Scientist: This site on bacterial dihydrofolate reductase mixes greasy side chains with charges and exposed loop backbone. How does an 88-residue minibinder satisfy all three?

The target: MKISLIVARTLNHVIGKENQMPWNLPVDLAWFRQNTLGKPVIMGRKTYESIGRLLPKRPNIILSRSGFCVEGAYTAQNFAQAAELAETFANTDEIMVIGGGELFKQTIPQADRLYLTEIQAEIEGDTLFEFDESNWTLVEEKWSEIDEQNAYRCRFMILERK

The starting binder: MVSAEELKEQAKEAFEVLAESLDSDAEVERAVSAIADLNSRMKERVDPEDPRAQKVLDALARVKNQWSFGLEITPEVMEENFETLDRI

Co-folded model of the target and the binder:
């Protein structure tokens, strides 16, 4: 079972502001869907609440220490329990951590793969994602272009732990 | 300073545009961008201590987050978003 993080950040490493992504980039949304469809997604309760719905076509696992319940989702008290639960879903080799920032910090030491979007902008925010890049090897890279719907270029990377 | 009721009316109008745009991803993106712009502009123009105004801002942010996480915005999704807004 491969543990993967999927994260979009700016050149100044911002991933969020006031529980939102401070950008609108359909090309990144497509990358997110492409790489998470059919795979278990693990998120903090705060991230779930900021969306207000489950992500379809993927098992959703929400981290909460309370008796939090959502119809159609799984709840786990911590990441270890969530990862163990995710191993019970047939036909998946990969679990996807989708946020928020605290969960990324907790899980990156155990992660095997990082799907990283680098947005070619500096944008103000209150949540950062940073990691020790020397432990990671770039194995795939793609670029997008600016257009009417995408105000910034994006560098899409797949990184694997050395 | 914009009242909570005035913000709610603007949010409802933005949701209606989005709900009419669901057949085209480009139109959805434009409508979601307008919702995000409304949210950003109104943060500076509402009373930060007004809990109704803050709930409307949260409802706007939620739609943006749905789109940002690649959720297909369907008529059912919009019906729920309208219900959330109406209860405020």
């Amino acid at each position: 079972m491969k543990i993967s993080l999927i994260v979009a950040r700016t050149l100044n490493h911002v991933i969020g502001k006031e529980n939102q992504m401070p950008w609108n980039l359909p090309v990144d949304l497509a990358w997110f869907r492409q790489n998470t469809l059919g795979k278990p997604v693990i998120m903090g309760r705060k991230t779930y609440e900021s969306i207000g719905r489950l992500l379809p076509k993927r098992p959703n696992i929400i981290l909460s220490r309370s008796g939090f319940c959502v119809e159609g989702a799984y709840t786990a008290q911590n990441f270890a329990q969530a990862a163990e639960l995710a191993e019970t879903f047939a036909n998946t080799d990969e679990i996807m951590v989708i946020g928020g920032g605290e969960l990324f910090k907790q899980t990156i030491p155990q992660a095997d793969r990082l799907y990283l979007t680098e947005i070619q902008a500096e944008i103000e925010g209150d949540t950062l994602f940073e990691f020790d890049e020397s432990n990671w090897t770039l194995v795939e890279e793609k670029w997008s272009e600016i257009d009417e719907q995408n105000a910034y270029r994006c560098r899409f990377m797949i990184l694997e732990r050395k | 300073m914009v009242s909570a009721e005035e913000l709610k009316e603007q949010a409802k109008e933005a949701f209606e545009v989005l709900a009419e745009s669901l057949d085209s991803d480009a139109e959805v993106e434009r409508a979601v961008s307008a919702i995000a712009d409304l949210n950003s502009r109104m943060k500076e123009r509402v009373d930060p201590e007004d809990p109704r105004a803050q709930k409307v801002l949260d409802a706007l942010a939620r739609v943006k987050n749905q789109w940002s996480f690649g959720l297909e915005i369907t008529p059912e999704v919009m019906e729920e978003n309208f219900e959330t807004l109406d209860r405020i």

Colleague: We can compare mutants with the running best, initially that starting binder. Every structure and binding outcome here is computed, not measured.

Scientist: Take Ala26Leu+Asn65Ser. Binder Ala26 grazes target Gln149, while Asn65 hydrogen-bonds to the backbone of target Asn19 and Ser50.

Colleague: Predicted affinity decreases, and no reliable pose emerges. Serine may be too short to bridge those backbones, though either mutation could be responsible.

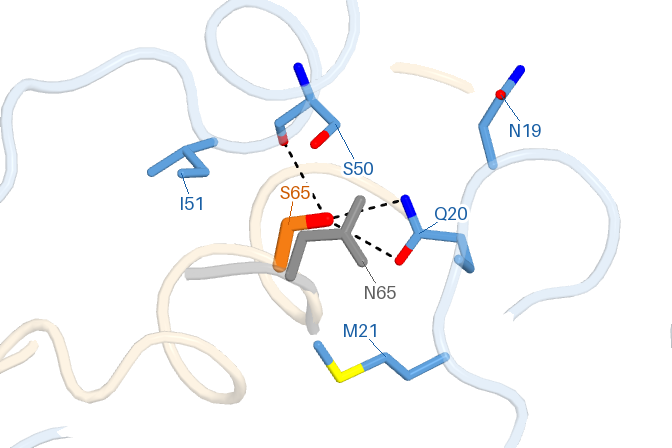
Asn65Ser, old side chain gray and new orange, with target Asn19, Gln20 and Ser50 in blue. These views use one predicted model apiece and draw its polar contacts as dashes; the text follows the consensus of the predictions, so the two can differ.

Scientist: And Ala36Leu+Gly70Met? Ala36 has no consistent partner; Gly70's backbone hydrogen-bonds to target Arg33.

Colleague: The pair decreases predicted affinity. The new contacts are uncertain, but the binder's loop may need glycine's flexibility.

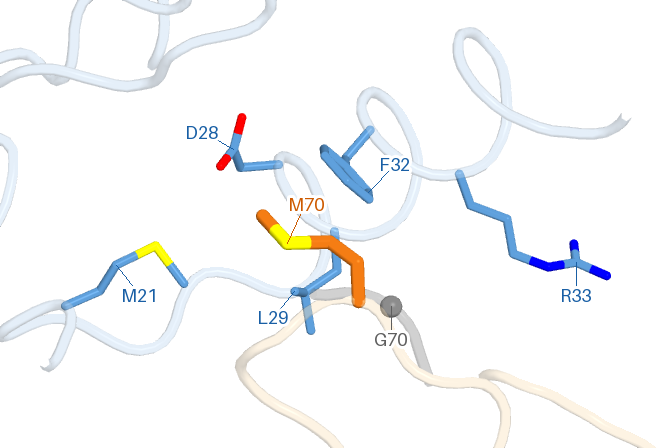
Gly70Met near target Leu29, Phe32 and Arg33.

Scientist: What about Asn65Ile alone? Besides hydrogen-bonding, Asn65 rests against target Gln20, Ser50 and Ile51.

Colleague: Predicted affinity decreases, with no dependable placement. Isoleucine's side chain cannot hydrogen-bond, so the amide probably matters.

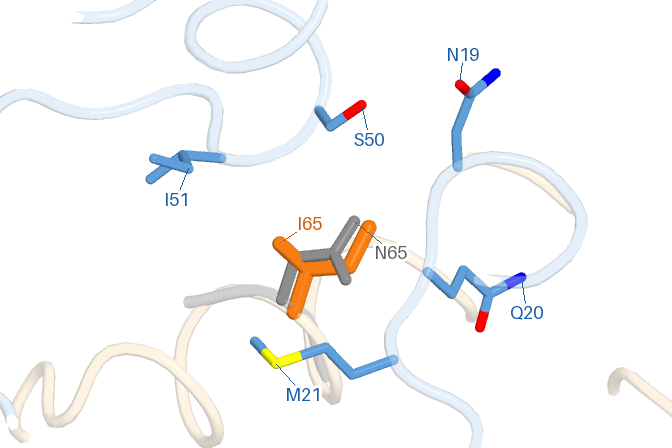
Asn65Ile beside target Asn19, Ser50 and Ile51.

Scientist: Ser33Arg+Ser68Tyr? Ser33 brushes target Asn24, and Ser68 brushes target Met21, Trp23 and Leu29.

Colleague: Here predicted affinity decreases and the pose is unresolved. Either larger side chain might crowd the interface.

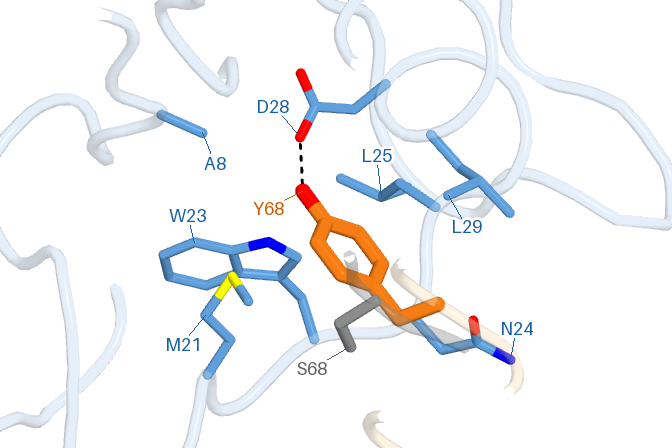
Ser68Tyr among target Met21, Trp23 and Leu29.

Scientist: Ser68Leu+Glu80Asp changes that same lightly touching serine, plus the glutamate that forms a salt bridge with target Arg53.

Colleague: Predicted affinity decreases, without a trustworthy structure. Bulk at binder position 68 may be unwelcome, but its effect isn't isolated.

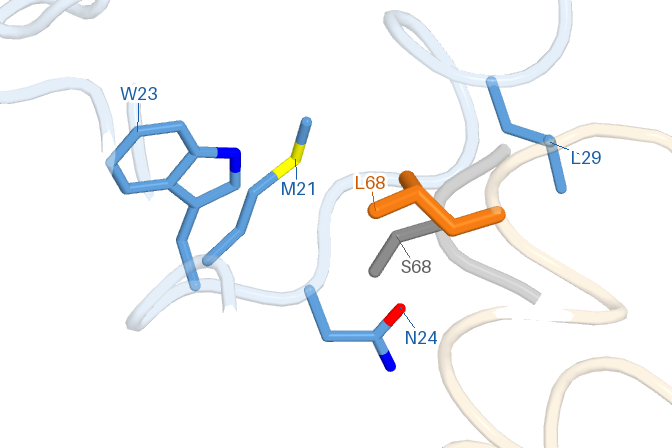
Ser68Leu near target Met21, Trp23 and Leu29.

Scientist: Lys43Tyr+Lys64Leu? Lys43 pairs with target Glu18; Lys64 hydrogen-bonds to the backbone of target Met21 and Trp23.

Colleague: Together they decrease predicted affinity, leaving the geometry unclear. Leucine cannot donate hydrogen bonds to those carbonyls, a plausible cost.

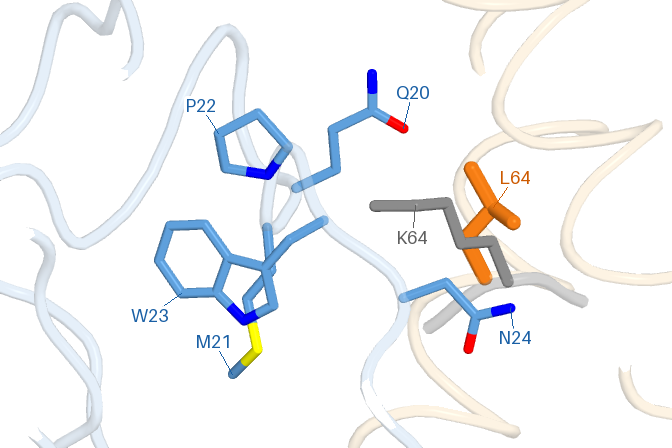
Lys64Leu beside target Met21, Trp23 and Asn24.

Scientist: What does Leu71Arg do? Leu71 lies against target Arg53, Leu55 and Pro56.

Colleague: It decreases predicted affinity. No pose is convincing, but a positive charge probably suits neither the nonpolar patch nor the neighboring arginine.

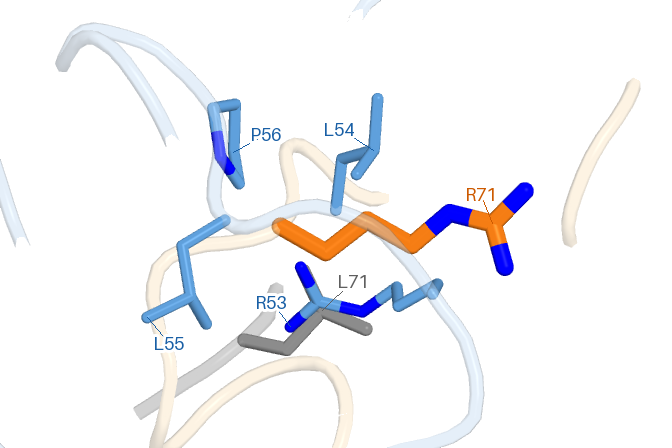
Leu71Arg near target Arg53, Leu55 and Pro56.

Scientist: Asn39Gly+Asn65Arg? Asn39 hydrogen-bonds to target Gln20, which the bridging Asn65 also touches.

Colleague: Predicted affinity decreases, and contacts cannot be assigned. Arginine may be too long for the bridge, while glycine removes an amide and may loosen the helix.

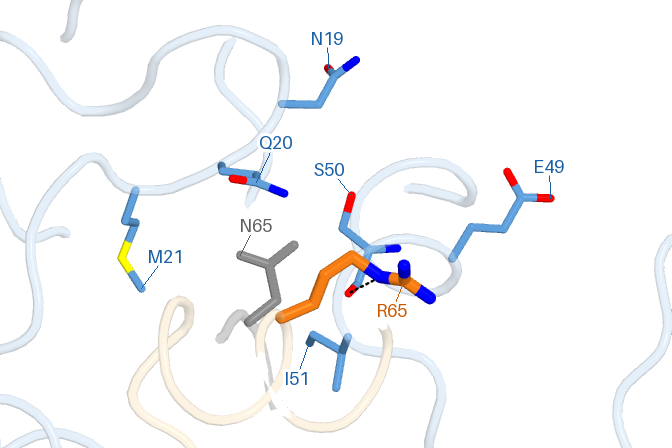
Asn65Arg among target Asn19, Gln20 and Ser50.

Scientist: Consider Arg62Asp+Arg87Ser. Arg62 leans on target Ile51 and Gly52; Arg87 makes no lasting contact.

Colleague: There is a decrease in predicted affinity, with no settled pose. Aspartate may lack the reach to cover that surface.

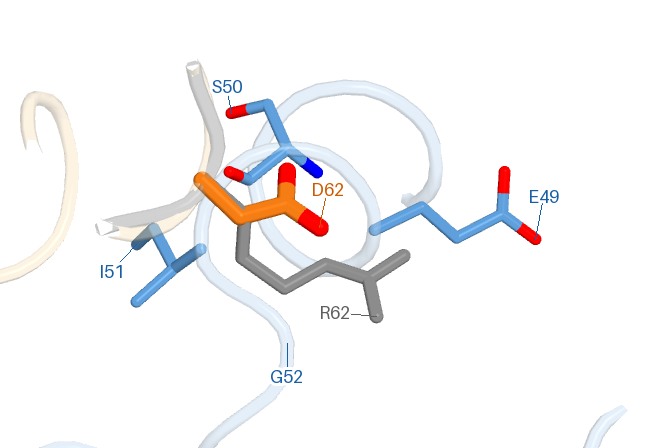
Arg62Asp overlaid on the earlier pose, near target Ile51 and Gly52.

Scientist: Arg62Asn+Gly70Ser alters that same packing arginine and the glycine bonded to target Arg33.

Colleague: Predicted affinity decreases, and the arrangement is uncertain. Shorter reach or a stiffer loop could each explain it.

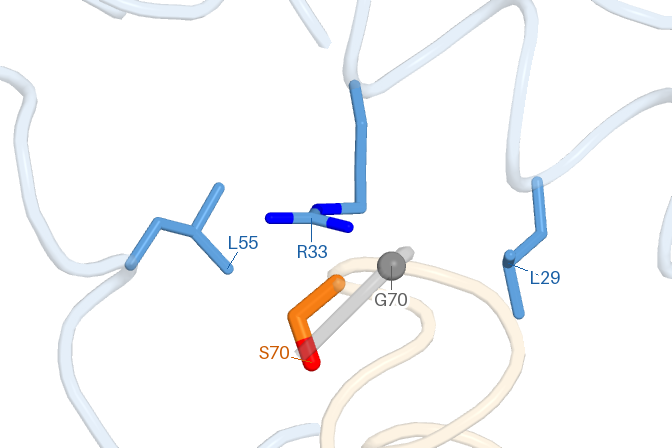
Gly70Ser overlaid on the earlier pose, near target Leu29, Arg33 and Leu55.

Scientist: Lys43Asn+Gln66Ile? Lys43 has its salt bridge to target Glu18; Gln66 touches target Ile51 and hydrogen-bonds to its backbone.

Colleague: This mutant's predicted affinity decreases. Without a reliable structure, I can only suspect the loss of those polar interactions.

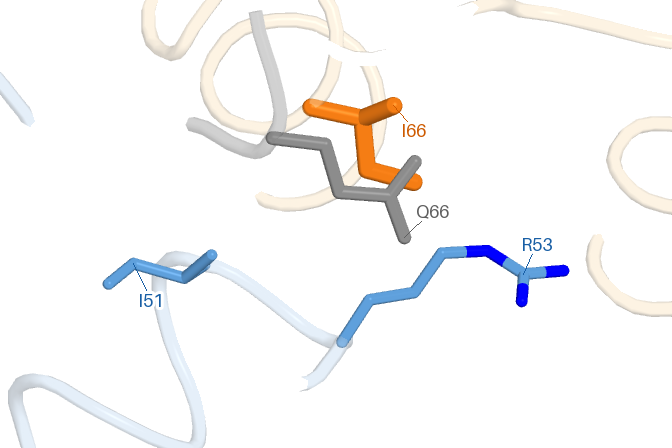
Gln66Ile beside target Ile51 and Arg53.

Scientist: And Arg30Phe+Glu80His? Arg30 has no regular target partner, whereas Glu80 pairs with target Arg53.

Colleague: Predicted affinity decreases, with placement in doubt. Mostly neutral histidine would probably forfeit the salt bridge.

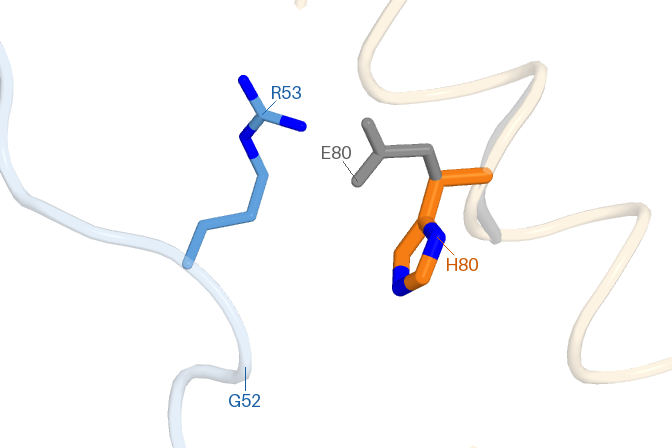
Glu80His overlaid on the earlier pose, near target Gly52 and Arg53.

Scientist: What about Lys43Tyr alone, replacing the lysine paired with target Glu18?

Colleague: Predicted affinity increases, making this the running best. Tyrosine lies against Glu18 without a salt bridge, and binder Arg62 gains a hydrogen bond to target Glu49's backbone, which may compensate. That points to Lys64Leu as the liability in the earlier pair.

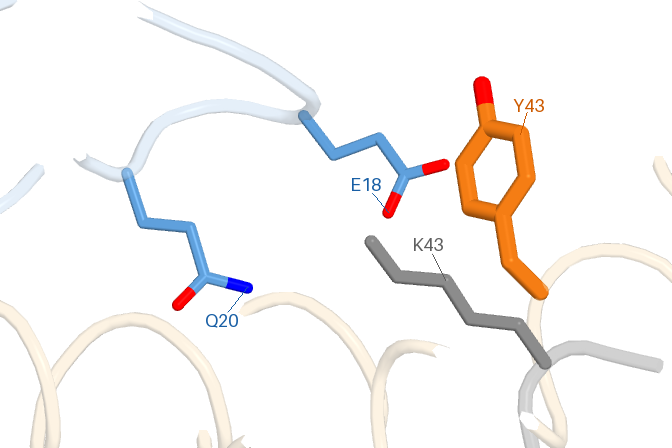
Lys43Tyr beside target Glu18 and Gln20.

Scientist: On that background, Glu29Phe+Phe69Tyr? Binder Glu29 touches target Pro26; Phe69 nestles among target Met21, Phe32, Ile51 and Ile98.

Colleague: Predicted affinity increases greatly, and both mutations carry forward. Phe29 covers target Asn24, Pro26 and Gln149, while Tyr69 keeps the same four neighbors. Binder Lys64 gains a hydrogen bond to target Asn24, and binder Trp67 now meets Asn24 and Pro26. Hydrogen bonds from binder Ser33 to Asn24 and binder Arg62 to target Glu49 disappear. Broader packing probably helps, but neither mutation can take sole credit.

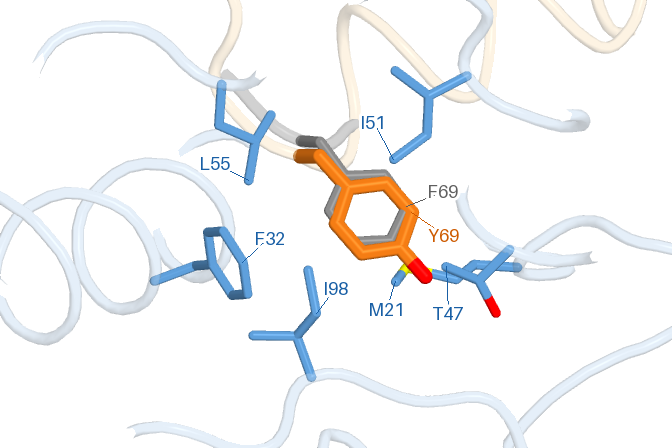
Phe69Tyr among target Met21, Phe32, Ile51 and Ile98.

Scientist: Gly70Leu? The glycine now only skims target Leu29 and Arg33.

Colleague: Predicted affinity decreases sharply, with no credible pose. As with methionine and serine, a side chain here may crowd or distort the loop.

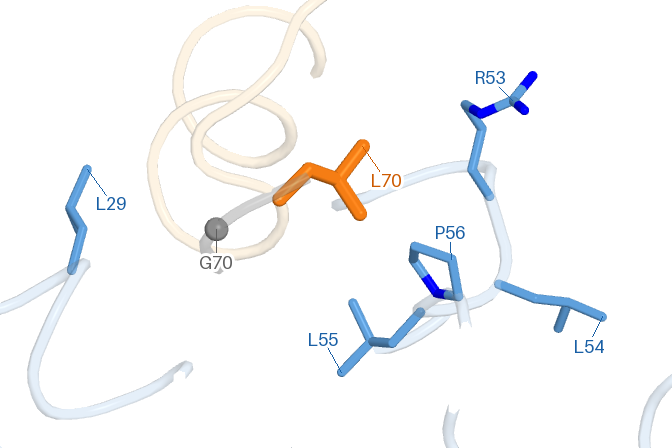
Gly70Leu near target Leu29, Arg53 and Leu55.

Scientist: Tyr69Asp replaces the ring lying among target Met21, Phe32, Ile51 and Ile98.

Colleague: A large decrease in predicted affinity follows. The contacts are undetermined, but aspartate would likely sacrifice packing and bury a charge in a greasy pocket.

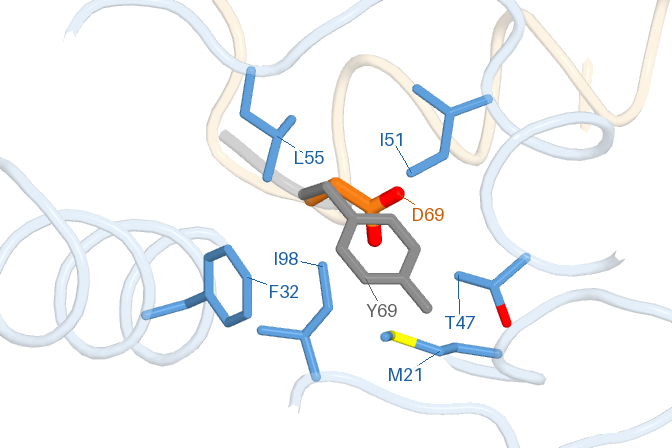
Tyr69Asp overlaid on the earlier pose, among target Met21, Phe32 and Ile98.

Scientist: Arg62Lys? Arg62 currently rests on target Ile51.

Colleague: Predicted affinity is essentially unchanged, so the running best keeps arginine. Lysine touches target Ile51 and Gly52, suggesting that either long, positive side chain serves.

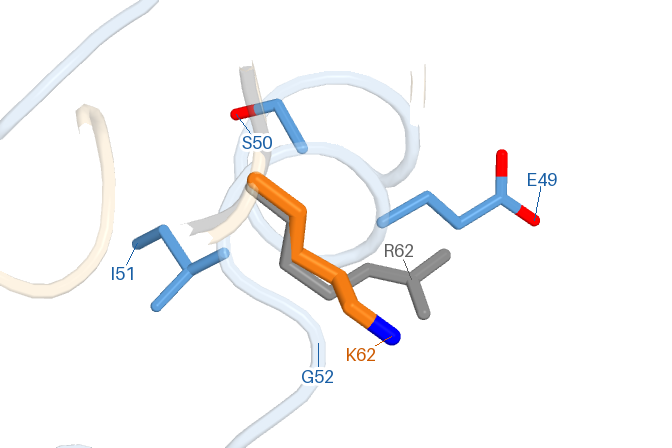
Arg62Lys beside target Ile51 and Gly52.

Scientist: And Tyr43Lys+Glu80Asp? Tyr43 lies against target Glu18, and Glu80 pairs with target Arg53.

Colleague: Predicted affinity increases, and both are kept. Lys43 restores its salt bridge, and Asp80 maintains the other. Binder Ala61 picks up target Gln20, and binder Tyr69 picks up target Thr47. The binder may seat more snugly, but the contacts don't explain why tyrosine was favored earlier, and neither mutation is isolated here.

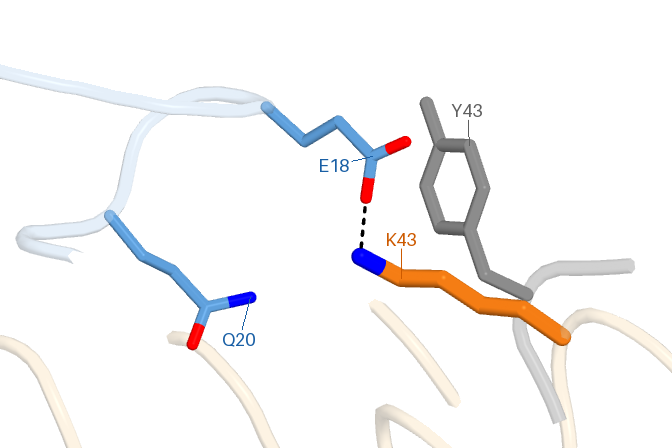
Tyr43Lys beside target Glu18 and Gln20.

Scientist: Which design is best overall?

Colleague: That one, which differs from the start by Glu29Phe+Phe69Tyr+Glu80Asp and has far higher predicted affinity: MVSAEELKEQAKEAFEVLAESLDSDAEVFRAVSAIADLNSRMKERVDPEDPRAQKVLDALARVKNQWSYGLEITPEVMEDNFETLDRI

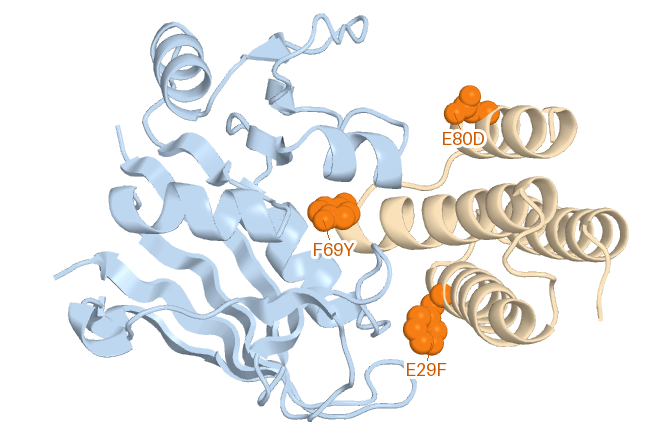
The final complex, target pale blue and binder pale orange, with side chains that differ from the start as orange spheres.

Scientist: So what does this target want from a binder?

Colleague: The predictions favor aromatic packing surrounded by hydrogen bonds to the target's backbone. Binder position 69 places a ring in the pocket lined by target Met21, Phe32, Ile51 and Ile98, while binder Phe29 and Trp67 cover target Asn24 and Pro26. The binder's Lys64 and Asn65, and probably Gln66, supply the backbone bonds.

They also favor glycine at binder position 70, nonpolar leucine at 71, a long positive side chain at 62 and an acid at 80 facing target Arg53. Position 43 accepts lysine or tyrosine, depending on context. They disfavor charge at 69 or 71, aliphatic replacements at 64 or 65, and bulk at 70 or, less certainly, 68.